# Shaping a minibinder for a MerR-type protein

The target is an HTH merR-type domain-containing protein from Bacteroidota, and the sequence used here may be just one domain of it. Its site is a broad, mostly helical surface that mixes aromatic and aliphatic side chains with charged ones. The binder has 65 residues and meets this surface with all three of its helices.

Target sequence: MKQLSVKELANAAGVTVRTLHVYDKTGLLKPAIRTDKKYRYYGQAELLRLQQILFYKELGLTLAEISSLLDTPDFDVIKALTGHKKALRKKQARIAKMIATIDKTILNLKGKIKMTHKELYNGLPKEQALQWRKEALEKWPGQVKHSEKMLLNMSKAEFAELQDNFRQVNNRLALLSDEDPKSDPVQHEIRKHYQCILKFWGKSKNIATAYKGLGSLYVSDNRYAMINGEGSLRFAQFLNEAMSYFADTQLQNK

Starting binder: SPLEDIEDFESIARGVKKSKMTKESKKRVIEIFLEQAKEILRDDPNYKKYVEQLYNIAGIIIAML

The predicted pose of the binder on its target:
């Protein structure tokens, strides 16, 4: 069947006809054809677009955000869908493990099997090995998009080194966090912090404003300035003050 | 590999930055994909390090919105 009625599409996609009417009315998904009797028919292109809409909706995007992404010509849909699939596979594996553990617990409570302490506190090396094999089989050689879409043009080794350098600068700043944020030792490390960030940003206008904005983000959500996986308001406030001073004294003419 | 998953997140987030969303929507959508990347890496022995790296990347991109 090349074309589907609105009822056929709704049934196939697991949505309501009302949902498809809303998508038509808002322009998110238009039918391919309207008949003289105002029936709606959907073709292959509309089906593919609906599948993308449903994927982004599952991720938690609003209809407006979905519309904006679908209108972004260079957005890497394959990477987004691949990431979604990987995340779902991880959840599926955890749910399967929970179900298996529940089954064994039920049998143990019924007296049909005896579970060892190890089985009750399950952290199986065998399950880990199977997961690694599944991940390896799913791994594909990285597909390089057009070079114009690689924002940094970095090798994998250069990207990893930049991440490690940034981590080390933040560790040194944490050791200095009891010092005056405006002091020379702190500002020396802040310059290194800034230089790492410049490599991510590339050339941009309003650098001073952006750098101060990053410091404000750290205070509003400390997860953005973690040390060893933990955020701290005190450290975020230290960084924000030090970064603002650096921006005001070193970046205002740039 | 975990490095590829982090690089893929960075690419996705930069793509979101280029969209026509509001700044608030761009931040929200970047954070949705950040949570996706965290889920992919959740069982890795180096998870704390990778989450730190993901938030560093996200924060840097959000600051440029």
């Amino acid at each position: 069947m090349k074309q589907l009625s609105v009822k056929e599409l709704a049934n196939a996609a697991g949505v309501t006809v009302r949902t498809l009417h809303v998508y038509d009315k808002t322009g998110l998904l238009k039918p391919a054809i309207r008949t003289d009797k105002k029936y709606r028919y959907y073709g292959q292109a509309e089906l593919l677009r609906l599948q993308q809409i449903l994927f982004y909706k599952e991720l938690g995007l609003t209809l407006a955000e979905i519309s904006s992404l679908l209108d972004t010509p260079d957005f890497d849909v394959i990477k987004a869908l691949t990431g979604h699939k990987k995340a779902l596979r991880k959840k599926q594996a955890r749910i399967a493990k929970m179900i298996a553990t529940i089954d064994k617990t039920i049998l143990n409570l019924k007296g049909k099997i005896k579970m060892t302490h190890k089985e009750l506190y399950n952290g199986l090396p065998k399950e880990q090995a199977l997961q690694w094999r599944k991940e390896a089989l799913e791994k594909w050689p990285g597909q390089v998009k057009h070079s114009e879409k690689m924002l940094l043009n970095m090798s994998k080794a250069e990207f990893a080194e930049l991440q490690d350098n940034f981590r080390q600068v933040n560790n040194r700043l944490a050791l200095l966090s009891d010092e005056d944020p405006k002091s020379d030792p702190v500002q020396h490390e802040i310059r290194k912090h800034y230089q790492c960030i410049l490599k991510f940003w590339g050339k941009s206008k309003n650098i001073a404003t952006a750098y101060k904005g990053l410091g404000s983000l750290y205070v509003s959500d400390n997860r953005y300035a973690m040390i060893n996986g933990e955020g701290s308001l005190r450290f975020a406030q230290f960084l924000n003050e030090a970064m603002s001073y650096f921006a005001d004294t070193q970046l205002q003419n740039k | 590999s975990p490095l590829e998953d982090i690089e893929d997140f960075e690419s996705i987030a930069r793509g979101v930055k280029k969209s026509k969303m509001t700044k608030e929507s761009k931040k929200r959508v970047i954070e949705i994909f950040l949570e996706q990347a965290k889920e992919i890496l959740r069982d890795d022995p180096n998870y704390k390090k990778y989450v730190e790296q993901l938030y560093n990347i996200a924060g840097i991109i959000i600051a440029m919105l």

All structures and changes in binding described here are computed predictions, not measurements. Each variant is made from, and compared with, the best design so far, called the baseline. Mutations carry forward only when their variant becomes the baseline.

## Around target Y224

The first variant is E31Y, in binder helix 2. The original glutamate hydrogen-bonds to target Y224 but also lies near target D221, another negative charge. The variant ranks worse than the starting design. Tyrosine loses the hydrogen bond and only grazes target R223, suggesting that the bond is worth more than relief from the repulsion.

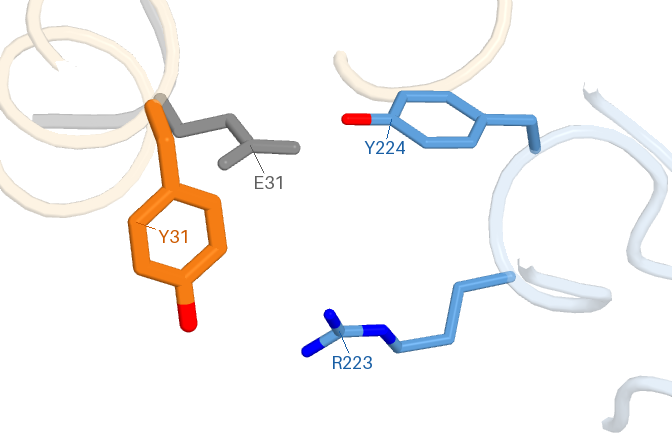
E31Y beside target R223 and Y224, with the old side chain in gray, the new one in orange and target residues in blue. The close-ups each come from a single predicted structure, whose polar contacts are dashed; the discussion ignores those that don't recur across predictions.

E31L replaces the same partner of target Y224 with a smaller hydrophobic residue than tyrosine. It scores below the baseline. Leucine just brushes Y224 and has no polar group to offer its hydroxyl. The missing bond is again a likely cause, although binder E52 also loses its salt bridge to target R167.

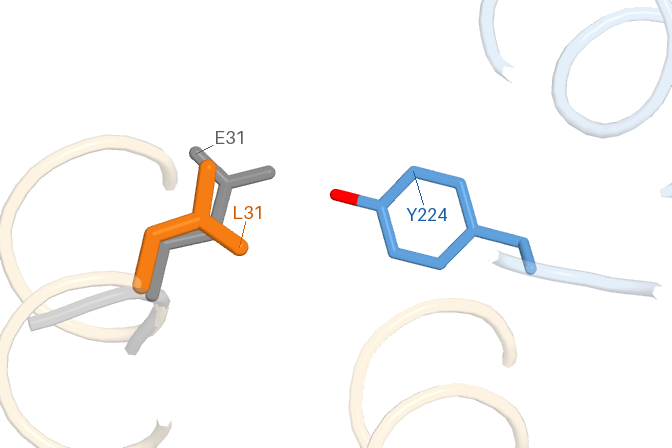
E31L next to target Y224.

Y55F+M64F alters helix 3. Binder Y55 hydrogen-bonds to target R223 and rests against R223, Y224 and M226, while binder M64 touches target W201. Together the mutations rank worse. F55 keeps the packing but loses the bond, and F64 adds target S204, I207 and A210 to its contacts. Either the missing hydroxyl or a poorly fitting ring at position 64 could be responsible.

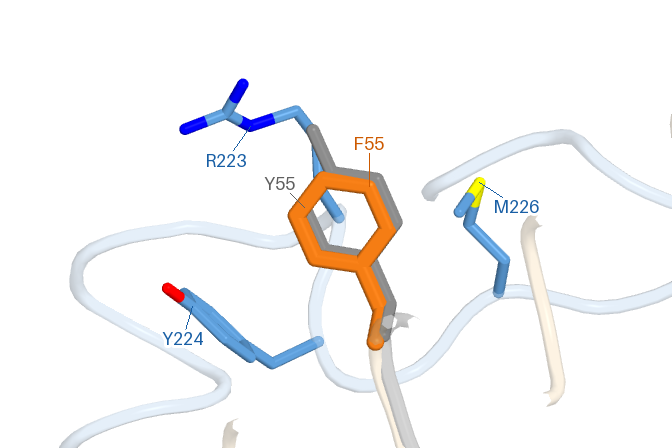
Y55F among target R223, Y224 and M226.

## Along the three binder helices

In helix 1, E7T shortens a side chain that lies against target F159. The ranking is essentially unchanged, so the baseline stays. Threonine retains that contact and adds target L151, which suggests that this position has no special need for a negative charge.

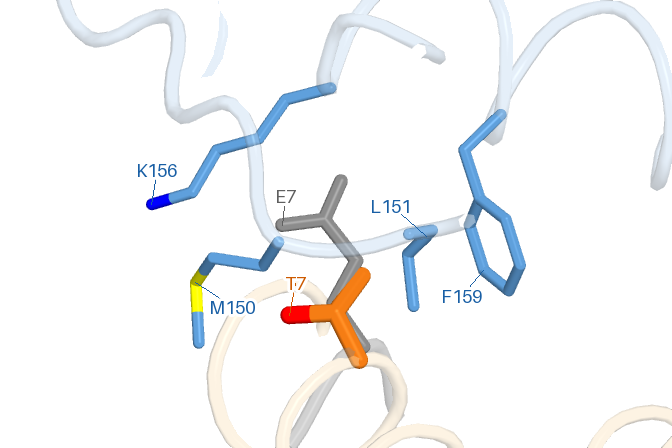
E7T with target M150, L151, K156 and F159.

S25D+A58G changes a helix 2 serine that hydrogen-bonds to target E65 and a helix 3 alanine in slight contact with target Y224. This variant scores below the baseline. D25 loses the bond and puts a negative charge beside E65, a plausible penalty. Glycine also tends to destabilize helices, so both mutations may contribute.

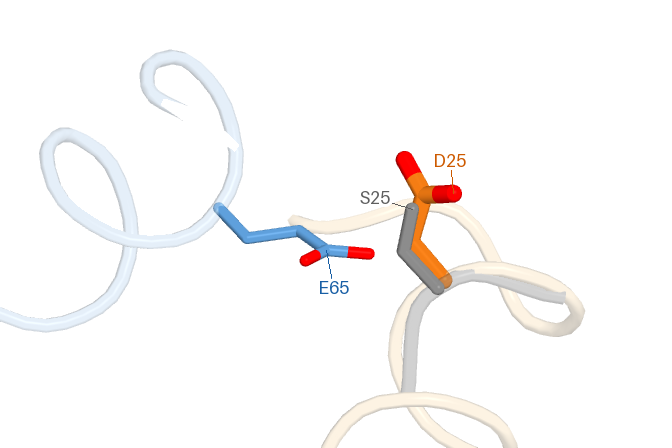
S25D beside target E65.

R14K keeps a positive charge in helix 1, where arginine touches target L151 and L152 and hydrogen-bonds to the backbone of target F200. The two designs rank about equally. Lysine makes no persistent target contact, so the arginine's interactions seem to add little overall. A contact in a model need not be an important one.

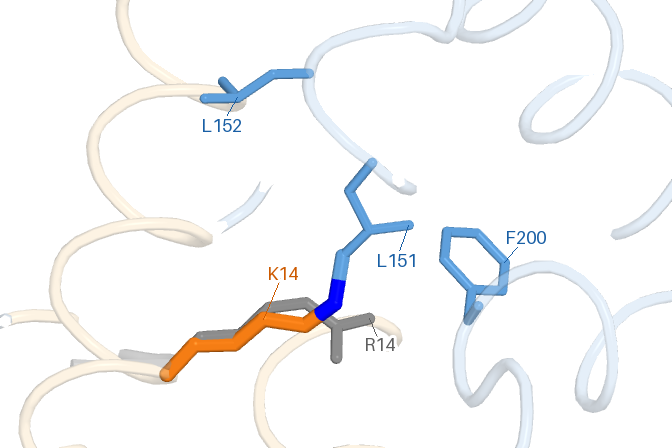
R14K near target L151, L152 and F200.

E4F+I62R replaces a helix 1 glutamate that forms a salt bridge with target K156 and a helix 3 isoleucine nestled against target L217 and Y224. The pair ranks worse. The binder cannot be placed reliably on the target, leaving its new contacts unknown. Forcing a charge into a hydrophobic patch could be costly, as could giving up the salt bridge.

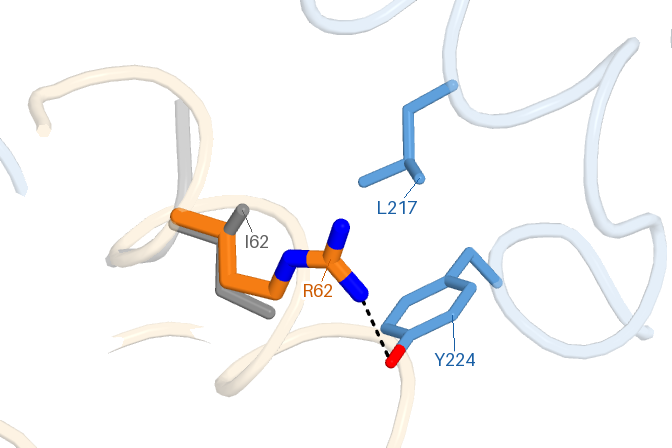
I62R with target L217 and Y224.

V16Y enlarges a helix 1 residue that only just reaches target L69 and F75. It scores about level with the baseline and is not kept. Tyrosine settles against both residues, but binder M21 loses contact with target L69, and binder I32 with target G60. The gains and losses may cancel.

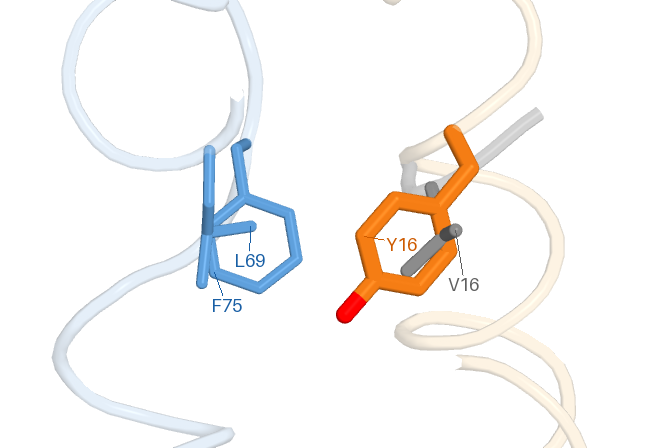
V16Y beside target L69 and F75.

I57Y introduces a ring in helix 3, where isoleucine contacts target F159 and Q163. The ranking hardly moves, and isoleucine stays. Tyrosine lies against target F159 and F200, while binder I6 and E7 lose their hold on F159. The salt bridge to target K156 passes from binder E4 to E7. The larger residue appears to redistribute contacts without a net benefit.

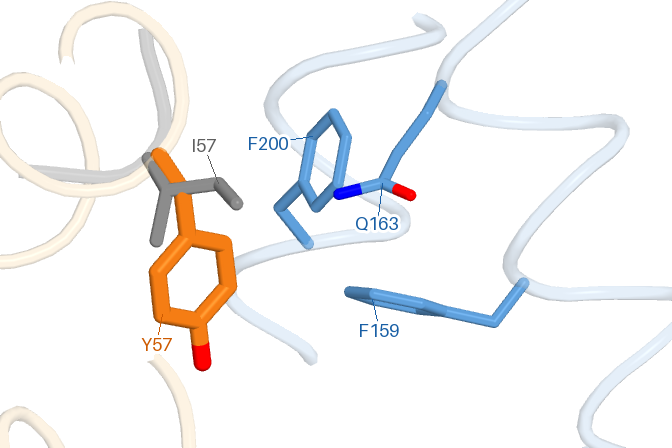
I57Y among target F159, Q163 and F200.

K27M removes a charge from helix 2, at a lysine that lightly touches target L217. The variant ranks worse. Methionine finds no lasting partner on the target, and binder K18 gains a contact with target D74. These contacts do not explain the result.

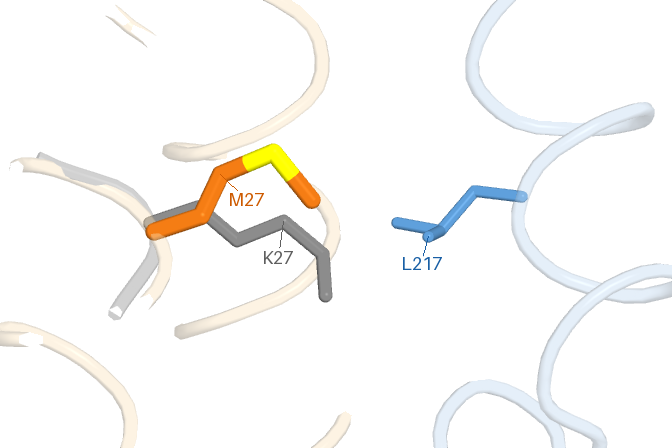
K27M near target L217.

E31I puts a branched hydrophobic residue in place of the helix 2 glutamate bonded to target Y224. It scores below the baseline, which is still the starting design. Isoleucine makes only glancing contact with Y224. All three replacements at binder position 31 remove both the repulsion and the hydrogen bond, strengthening the inference that the bond matters more.

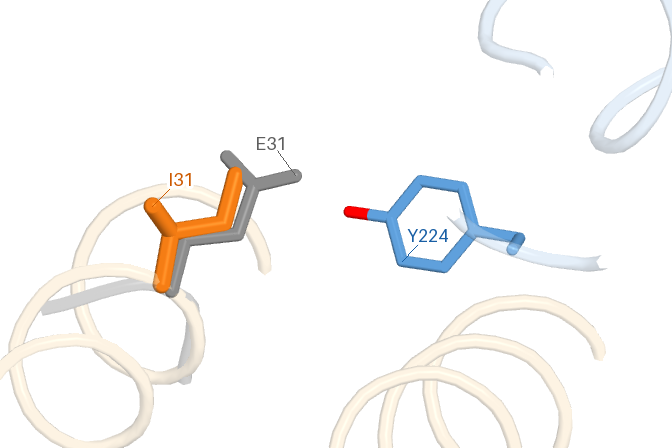
E31I next to target Y224.

## The patch around target F159

E10L changes a helix 1 glutamate that sits against target F159. This variant ranks better and becomes the baseline. Leucine touches target L152 as well as F159, and binder L3 gains contact with target K156. A carboxylate is costly to strip of water beside nonpolar groups, so a hydrocarbon side chain probably suits this patch better.

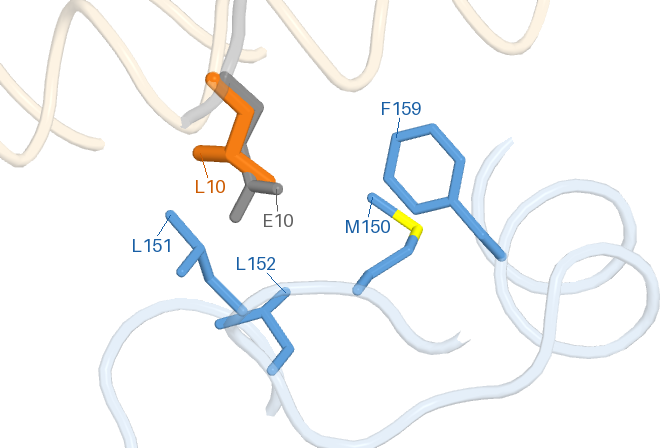
E10L with target M150, L151, L152 and F159.

E7S+L10I alters adjacent turns of helix 1. In the new baseline, binder E7 touches target M150 and F159, and binder L10 touches target L152 and F159. The pair scores above that baseline, and both mutations carry forward. S7 has no stable target contact, while I10 meets target L151. Elsewhere, binder I57 gains target F159 and binder E35 pairs with target R223, although binder E4 loses its salt bridge. These mixed changes offer no clear explanation, and neither mutation can be credited alone.

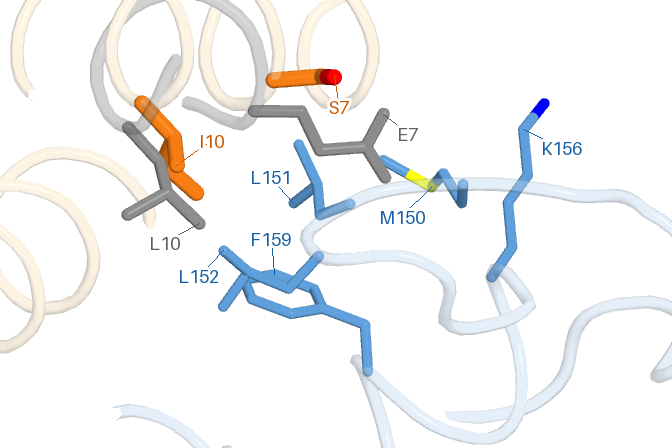
E7S+L10I with target M150, L151, L152, K156 and F159.

K17R+Q53F changes a helix 1 lysine with no regular target partner and a helix 3 glutamine that touches target Q163. The variant ranks better and takes over as the baseline. R17 reaches target W201, and F53 contacts target F159, L162, Q163 and F166. Binder I57 gives up target F159, and binder I60 loses a backbone hydrogen bond to target W201. The phenyl ring plausibly fills a largely hydrophobic surface, while arginine's flat end suits a tryptophan neighbor. Their separate contributions are unknown.

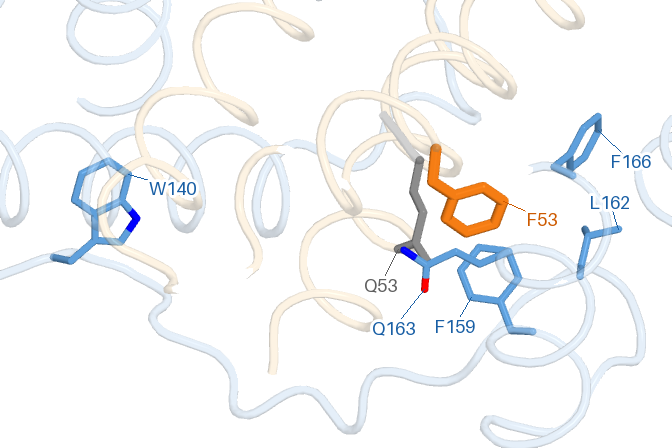
Q53F among target W140, F159, L162, Q163 and F166.

## Polar contacts and the area around target W201

Q36N shortens a helix 2 side chain that rests on target G83 and H84. It scores below the baseline. Asparagine touches target A87 instead, suggesting that the same amide on a shorter stem cannot preserve the fit. More distant changes may also count: binder I10 and I61 lose target F200, and binder R17 loses target W201.

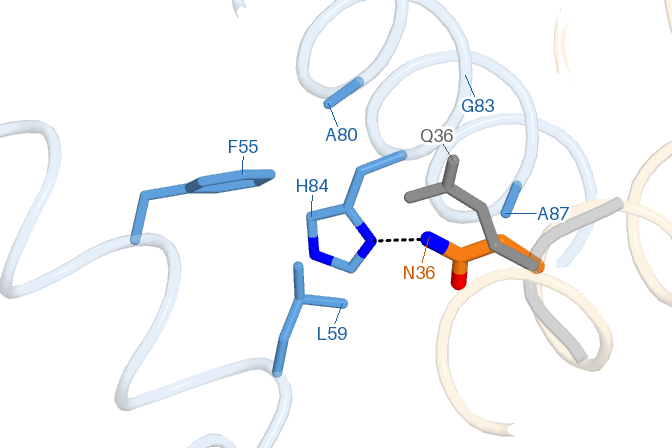
Q36N near target G83, H84 and A87.

S19D+K49E introduces two acidic residues. Binder S19, in the loop after helix 1, touches target T72. Binder K49, in helix 3, makes a backbone hydrogen bond to target Q163 and lies against the similarly charged target R167. The variant ranks far worse, and no dependable bound arrangement emerges. Reversing a charge beside R167 looks attractive in isolation, but the acids might meet repulsion from target D74 or D164. Without reliable contacts, that remains speculation.

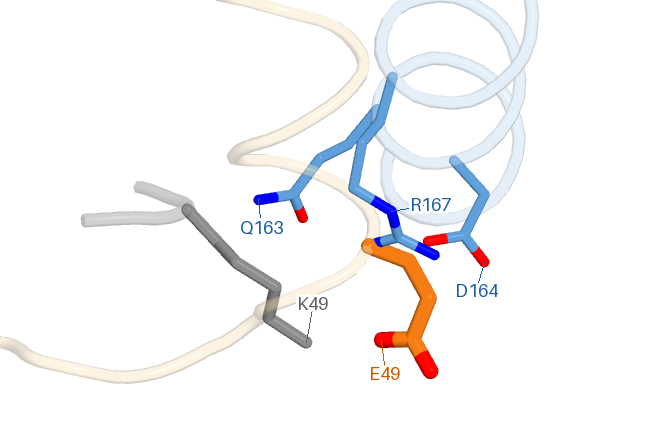
K49E, overlaid on the baseline's pose, with target Q163, D164 and R167.

E4D+M64A trims side chains near both ends of the binder. E4 lies against target K156 and forms a salt bridge with it, while M64 now contacts target W201, I207 and A210. This pair scores far below the baseline. D4 keeps the salt bridge without the packing, and A64 retains only W201. Binder R17 also loses target W201, binder I61 loses target F200, and binder S11 loses a hydrogen bond to target K79. Reduced hydrophobic packing is a likely cause, though E4D may share responsibility.

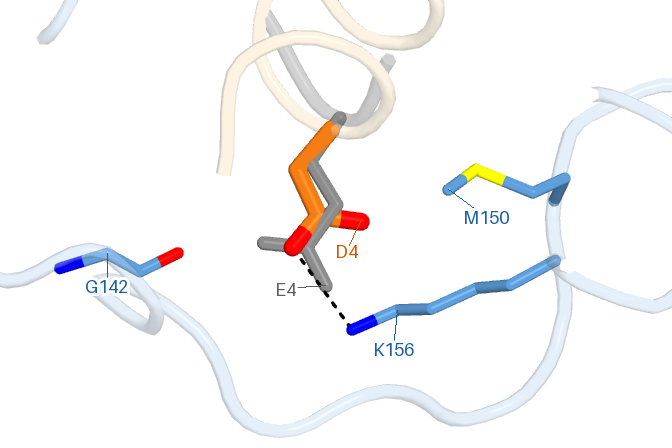
E4D with target G142, M150 and K156.

## The whole interface

The best design overall is the baseline established by K17R+Q53F. Relative to the start it carries E7S+E10I+K17R+Q53F. It ranks far better than the starting binder, and its interface is predicted with confidence.

Final binder: SPLEDISDFISIARGVRKSKMTKESKKRVIEIFLEQAKEILRDDPNYKKYVEFLYNIAGIIIAML

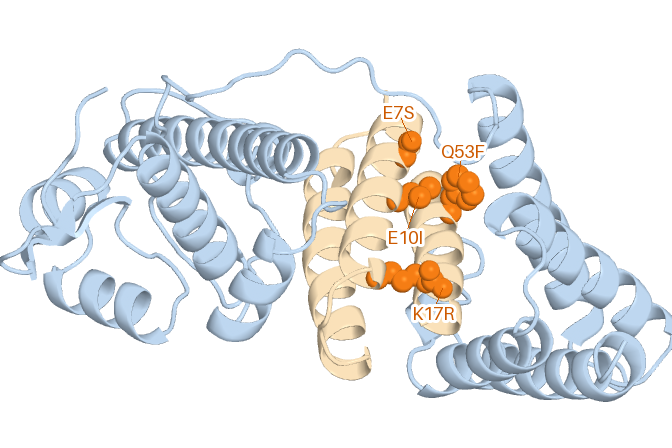
The final complex, with the target in pale blue, the binder in pale orange and side chains that differ from the start as orange spheres.

The predictions favor hydrophobic coverage of the target surface around F159, F166, F200 and W201. On the binder, that means leucine or isoleucine at position 10, with isoleucine favored alongside S7. In the final model, I10 touches target F159 and F200. Phenylalanine at binder position 53 and arginine at 17 are likewise favored as a pair. Binder I57, I60, I61 and M64 complete this coverage, while I62 meets target L217 and Y224. Binder I12, V29, I32 and F33 cover another nonpolar area around target L59, L61 and F75, although no variant tests them.

Around this packing, the predictions favor polar side chains of the right reach and chemistry: binder E31 for its hydrogen bond to target Y224, and binder Q36 against target G83 and H84. Lysine is preferred to methionine at binder position 27, for unclear reasons. Support for keeping binder E4, S19, S25, K49, Y55, A58, I62 and M64 is less direct, because it comes from paired mutations.

The predictions argue against hydrophobic replacements at binder position 31 and a shorter amide at 36. More tentatively, they disfavor acids at 19, 25 and 49, glycine within helix 3, a charge at 62, and either alanine or phenylalanine at 64. Extra bulk alone, as at binder positions 16 and 57, brings no predicted gain in binding. The favored designs add nonpolar contact around target F159 while preserving the side-chain hydrogen bonds to target E65, R223 and Y224.